# Design review: a nanobody against a DUF3558 domain-containing protein

W105, a tryptophan on a loop of the target, is the most distinctive residue of this site. In the starting design, binder residues Y53 and L54 packed against it and against F132 on a nearby strand. Elsewhere, binder Y100 lay against target L122, T123, Y126, V144 and V146, while binder R96 and D102 formed salt bridges with target D62 and R81.

The target is a DUF3558 domain-containing protein from Actinophytocola, and the sequence shown may be only one of its domains. The binder is a nanobody, numbered sequentially along the chain. All structures and binding effects here are computed; they are plausible, but nothing was measured.

Target sequence: MLSGCSDEGANPTPASEPAEQTSLVIPEVGRPLEVGADACALLDERQRRELGLPGVVRGDGDGTCDLHRDAQRPDESDYLRIVVFAEGGLADQYAQCGTLDCSRWTTDSIDGYPVIRAADELTAKYRGCKIFLGVSDTSVVTFVDVAVGSGAGGEDCARAERAAGMVLVTLG

Starting nanobody sequence, the first reference: QVQLVESGGGLVQAEGSLRLSCLVSGDTFSFFQMGWYRQAPGKQREFVARIGYLGGTSYADSVRGRFTISKDNSKKTLYLQMGSLQPEDTAVYYCRLLSYFDYWGQGTQVTVSS

**Trial 1.** The substitution was L54T, in CDR2. L54 had packed on target Q93, W105 and F132. Predicted affinity fell, and the reference stayed as it was. The position of T54 could not be modelled with confidence. Threonine is smaller and more polar than leucine, so it probably filled this greasy, aromatic spot less well.

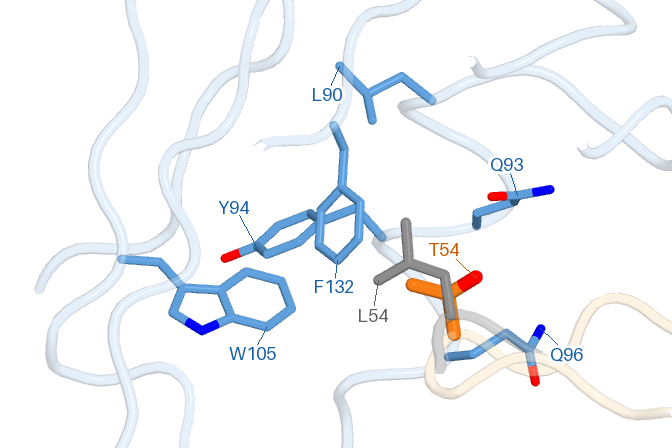
L54T laid onto the earlier design's pose, with the old side chain gray, the new one orange and target residues, including W105 and F132, blue. Each close-up shows one of several predicted models, with close polar atoms joined by dashes; the discussion ignores those that don't recur across predictions.

**Trial 2.** The substitution was S99N, in CDR3. The backbone of S99 had hydrogen-bonded to target R81. The change was predicted to be harmless, neither helping nor hurting, and was not carried forward. The backbone of N99 kept the bond to R81, and neighboring L98 now packed on target T64. The side chain at 99 probably matters little when the backbone makes the contact.

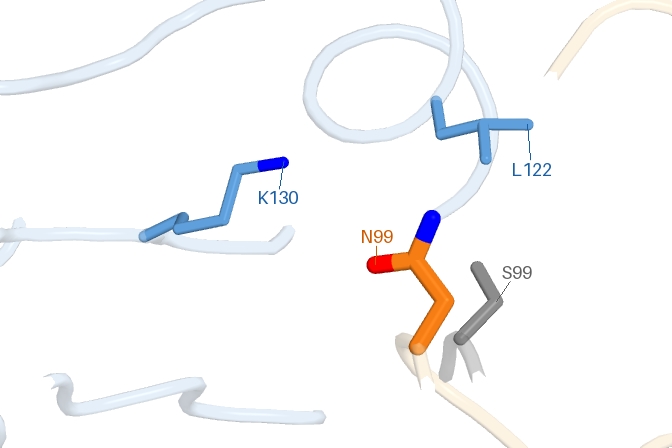
S99N, shown with target residues L122 and K130.

**Trial 3.** Four substitutions came together: S30D in CDR1, L54F and S58R in CDR2, and S99K in CDR3. S30 had packed on target L122, L54 on Q93, W105 and F132, and S58 had only grazed E87; the backbone of S99 had bonded to R81. The set was predicted to be very harmful, and the reference was kept. None of the new side chains could be placed reliably, so the contacts do not show which change did the damage.

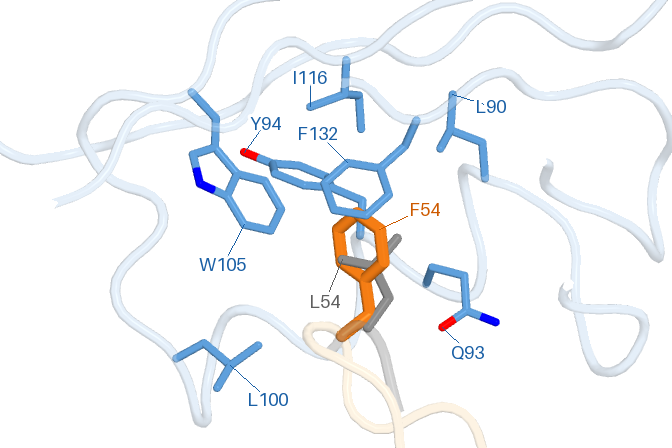
L54F, shown with target residues that include Q93, Y94, W105 and F132.

**Trial 4.** The substitutions were F32Y in CDR1 with L98F and Y100R in CDR3. F32 had no steady contact, L98 sat loosely near target T64 and R81, and Y100 covered L122, T123, Y126, V144 and V146. Predicted affinity held level, and the reference did not change. The binder shifted: Y32 reached L122, F98 packed on R81, and R100 kept only Y79. F101 lost Y126, while the backbone of F31 gained a hydrogen bond to K130. These contacts do not fully explain the tie.

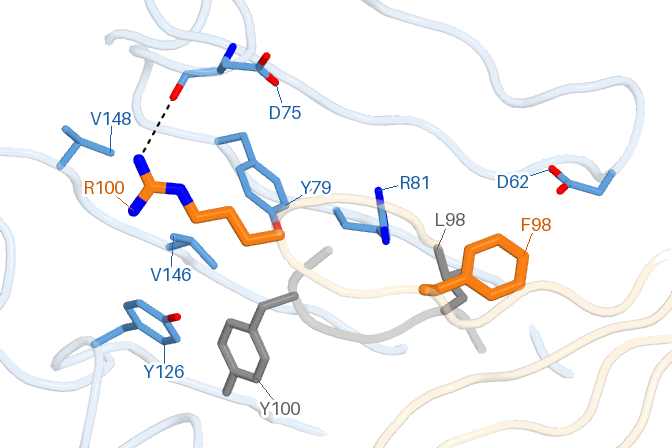
Y100R and L98F, shown with target residues that include D62, Y79, R81 and Y126.

**Trial 5.** The substitutions were T28V in CDR1, G56Y in CDR2 and F101L in CDR3. T28 had packed on target L122 and F101 on Y126, while G56 had lightly approached Q93. Together they were predicted to diminish binding, so none was kept. No dependable placement emerged for the new side chains. Leucine's lack of an aromatic ring may have cost contact with Y126, but the three effects cannot be separated.

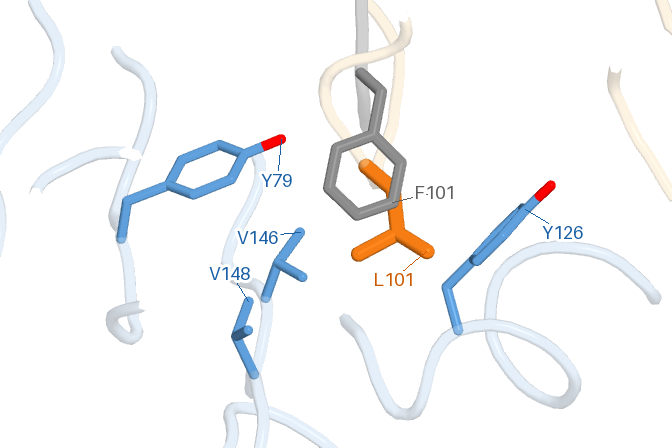
F101L, shown with target residues Y79, Y126, V146 and V148.

**Trial 6.** The substitutions were F32Y in CDR1, G52N and L54F in CDR2, and L98F in CDR3. F32 had no steady contact, G52 barely met target F85, L54 packed on Q93, W105 and F132, and L98 hovered near T64 and R81. The combination was predicted to boost binding, and all four substitutions entered the reference. Y32 now packed on L122 and K130, N52 packed on F85 and hydrogen-bonded to Q93, and F54 added Y94 to its contacts. F98 remained loosely placed. The added aromatic surface and polar contact probably helped, though their shares are unknown.

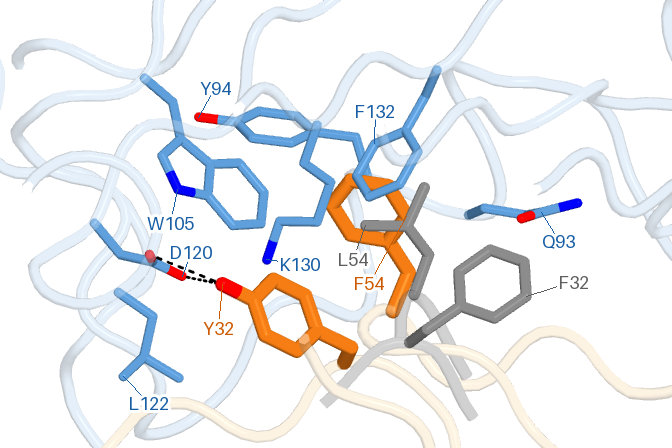
L54F and F32Y, shown with target residues that include Y94, W105, L122, K130 and F132.

**Trial 7.** The substitutions were Y32K in CDR1 with Y100T and D102N in CDR3. Y32 had packed on target L122 and K130, Y100 on a broad patch around Y126, V144 and V146, and D102 had held a salt bridge with R81. Predicted affinity fell steeply, and the reference stood. The replacements had no trustworthy modelled contacts. One likely reason is charge: K32 would face the like charge of K130, and N102 could not form a salt bridge.

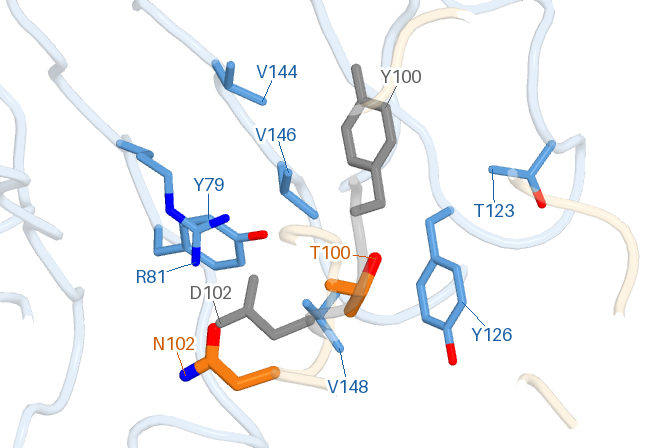
Y100T and D102N, shown with target residues that include Y79, R81, Y126 and V146.

**Trial 8.** The substitutions were G55P in CDR2 with F98N and Y100T in CDR3. G55 had lightly touched target Q96, F98 had sat loosely near D62, T64 and R81, and Y100 had covered the patch around Y126. The trio was predicted to bind much more weakly, and nothing was carried forward. Its contacts could not be resolved with confidence. Threonine's smaller, non-aromatic side chain probably covered less of the Y126 patch, but the other changes may share the blame.

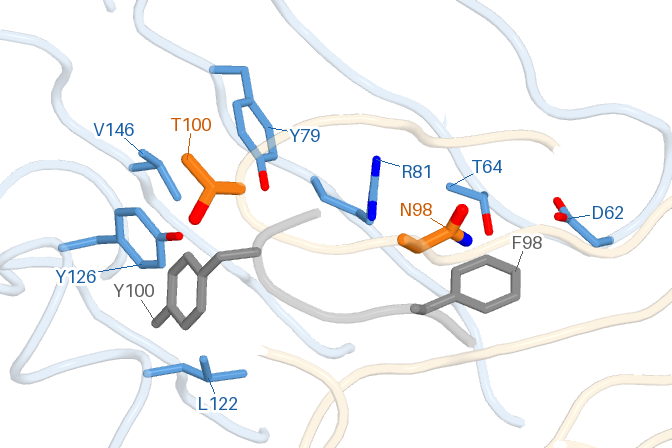
Y100T and F98N, shown with target residues that include D62, Y79, R81, L122 and Y126.

**Trial 9.** The substitution was S58K, in CDR2. S58 had made only slight contact with target E87. Binding was predicted to be essentially unchanged, and the reference kept S58. K58 also stayed only loosely near E87, while framework R64 lost its salt bridge with that residue. Y53 exchanged W105 for F132, and the backbone of F101 gained a hydrogen bond to Y79. One positive charge near E87 may simply have offset the loss of another.

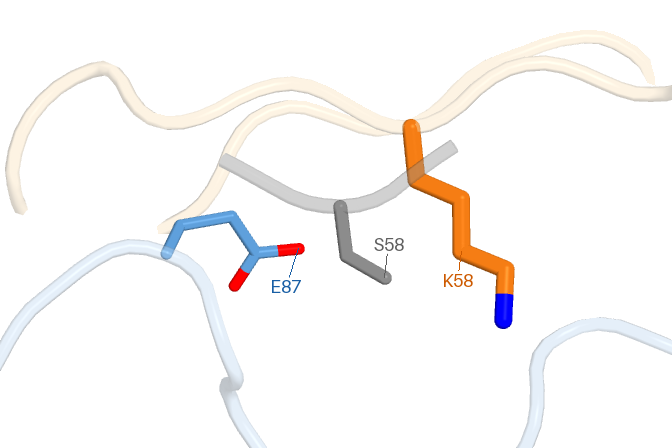
S58K, shown with target residue E87.

**Trial 10.** The substitutions were Y32F in CDR1 with F54L, G56F and T57K in CDR2. Y32 had packed on target L122 and K130, and F54 on Q93, Y94, W105 and F132; G56 and T57 had made only light contacts. The set was predicted to be harmful and was dropped. L54 gave up Y94 and F132, F32 exchanged L122 for V144, and N52 lost its hydrogen bond to Q93. F56 did pack on E87, G88 and Q93. Leucine's missing ring may have contributed, but the trial isolates no single cause.

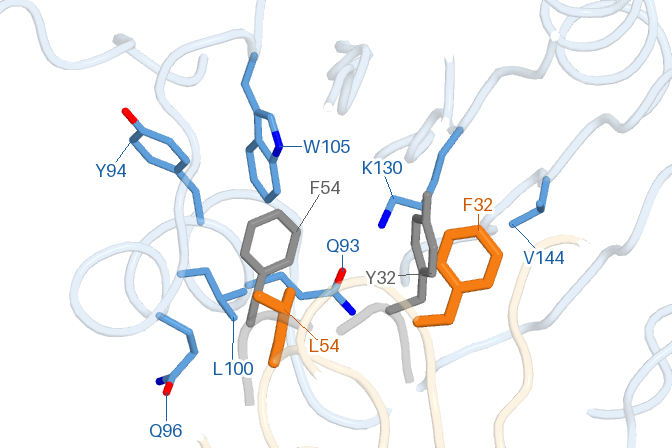
F54L and Y32F, shown with target residues that include Q93, Y94, W105, K130 and V144.

**Trial 11.** The substitution was R50N, in CDR2. The side chain of R50 had hydrogen-bonded to the backbone of target D62 and V84 and packed on V83 and F85. The change was predicted to weaken binding, and R50 remained in the reference. N50 kept only the bond to D62's backbone. Framework R45 also lost its salt bridge with D60. Asparagine is probably too short to replace arginine's full reach.

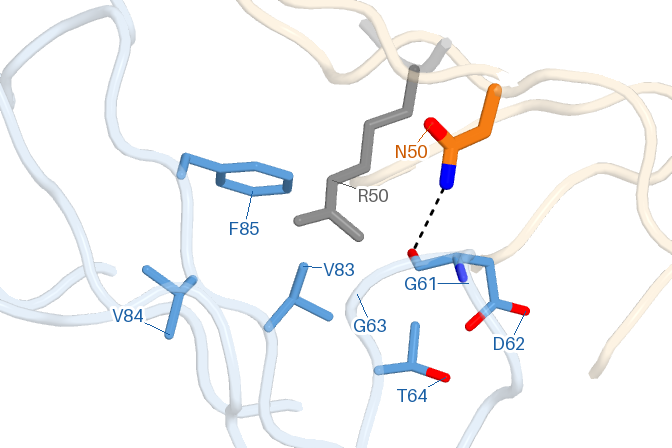
R50N, shown with target residues that include D62, V83, V84 and F85.

**Trial 12.** The substitutions were Y32F and Q33F in CDR1 with Y100F in CDR3. Y32 had packed on target L122 and K130, Q33 on F85, and Y100 on the patch around Y126, with its backbone bonded to Y79. Predicted affinity dropped, and the reference was retained. F100 kept the packing but lost the backbone bond, F33 still met F85, and F32 moved from L122 towards T142 and V144. All three changes removed polar groups, a possible but unisolated cause.

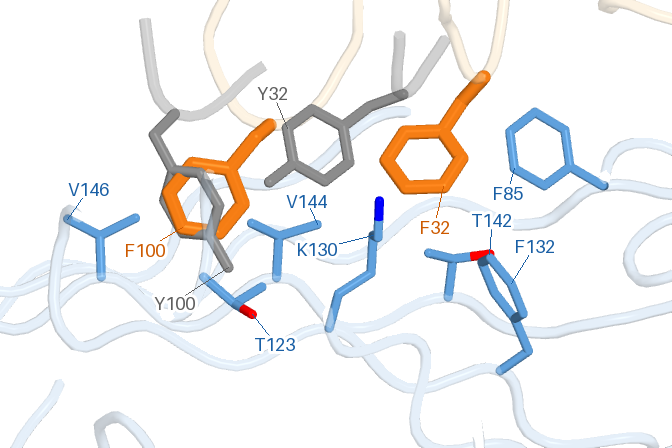
Y100F and Y32F, shown with target residues that include F85, T123, K130, V144 and V146.

**Trial 13.** The substitution was G56F, in CDR2. G56 had only skimmed target F85, Q93 and Q96. The change was predicted to be helpful, and F56 joined the reference. The phenylalanine packed on E87, G88, D92, Q93 and Q96, although R64 lost its salt bridge with E87. The large side chain probably covered surface that glycine, with none, had left open.

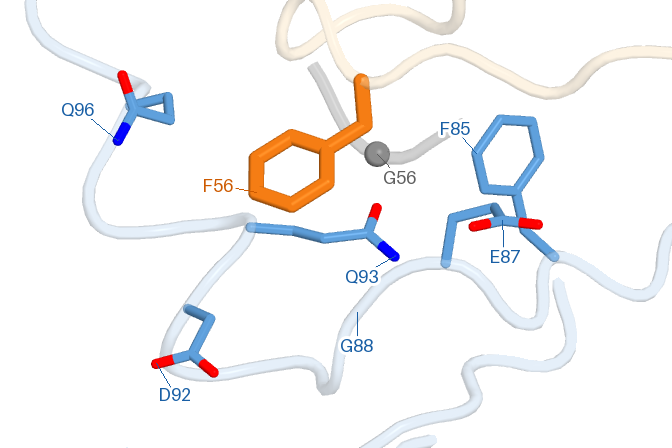
G56F, shown with target residues F85, E87, G88, D92, Q93 and Q96.

**Trial 14.** The substitutions were F31Y and Q33A in CDR1 with F101D in CDR3. F31 had packed on target L100, D120 and L122, Q33 had touched V83 and F85 lightly, and F101 had packed on Y126. Predicted affinity fell sharply, and the reference was unchanged. Y31 exchanged L100 for D101, A33 lost steady contact, and D101 of the binder still met Y126. The backbone bond from S99 to R81 also vanished. A charged side chain probably suits the aromatic contact at Y126 poorly, but the trial does not isolate it.

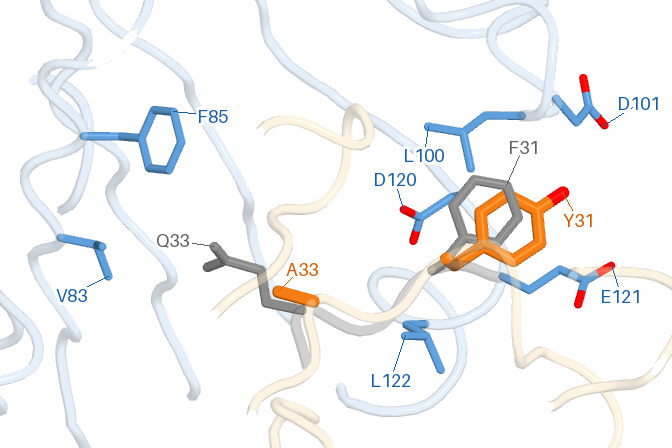
F31Y and Q33A, shown with target residues that include V83, F85, L100, D101 and L122.

**Trial 15.** The substitutions were Q33L in CDR1 with R50K and S58K in CDR2. Q33 had lightly touched target V83 and F85, the side chain of R50 had bonded to the backbone of D62 and V84 and packed on F85, and S58 had packed on F85. The trio was predicted to bind more tightly, and all three entered the reference. L33 packed on F85, K50 preserved R50's contacts, and K58 formed a salt bridge with E87. Better-matched greasy and charged contacts probably contributed, in unknown proportions.

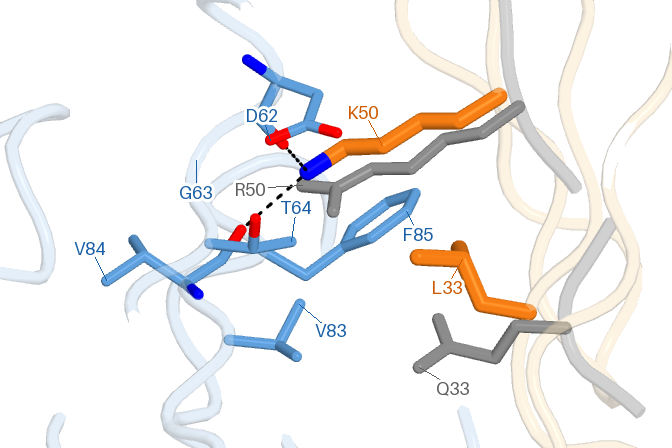
R50K and Q33L, shown with target residues that include D62, V83, V84 and F85.

**Trial 16.** The substitution was N52A, in CDR2. N52 had packed on target F85 and hydrogen-bonded to Q93. The change was predicted to diminish binding greatly, and N52 was retained. A52 still packed on F85 but lost the bond to Q93, and K50 lost its contacts with V84 and F85. Alanine's lack of a polar side-chain group probably explains part of the fall.

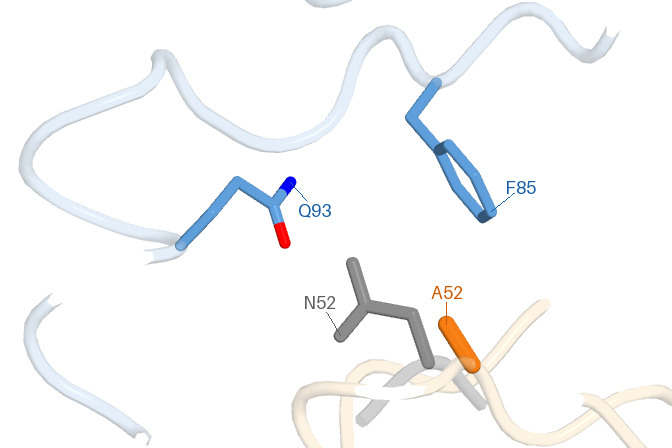
N52A, shown with target residues F85 and Q93.

The overall best was therefore the design from trial 15, predicted to bind far more tightly than the start. It carries F32Y, Q33L, R50K, G52N, L54F, G56F, S58K and L98F.

Final nanobody sequence: QVQLVESGGGLVQAEGSLRLSCLVSGDTFSFYLMGWYRQAPGKQREFVAKINYFGFTKYADSVRGRFTISKDNSKKTLYLQMGSLQPEDTAVYYCRLFSYFDYWGQGTQVTVSS

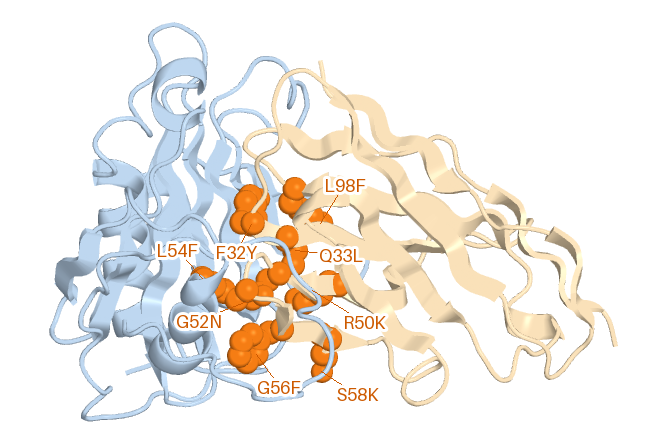
The whole final complex, with the target pale blue, the binder pale orange and the side chains that differ from the start as orange spheres.

**What this target wants from a binder.** The predictions favor a large greasy side chain at 54, facing W105 and F132. Threonine alone was harmful there; phenylalanine appeared in both a failed set and a successful one, so its edge over leucine is likely but unproven. Phenylalanine at 56 has firmer support, having helped alone, and asparagine at 52 should stay, since alanine alone was very costly.

At 50, a long, positively charged side chain is favored: asparagine alone was harmful, while lysine kept arginine's contacts within a helpful set. Lysine at 58 can pair with E87, but was neutral when tried alone in an earlier reference. Leucine at 33 suits F85, and tyrosine at 32 suits the area around L122 and K130, though neither was isolated.

In CDR3, the safest course is to keep Y100 and F101 against the Y126 patch and D102 opposite R81. Threonine at 100 appeared only in badly failing sets, yet arginine there was tolerated in a shifted pose. Phenylalanine at 98 is acceptable, with its own benefit unresolved. Position 99 tolerated asparagine, where the backbone makes the contact. The main things to avoid are small side chains at 52 and 54, a short one at 50, and, more tentatively, an acid at 101 or the loss of the charge at 102.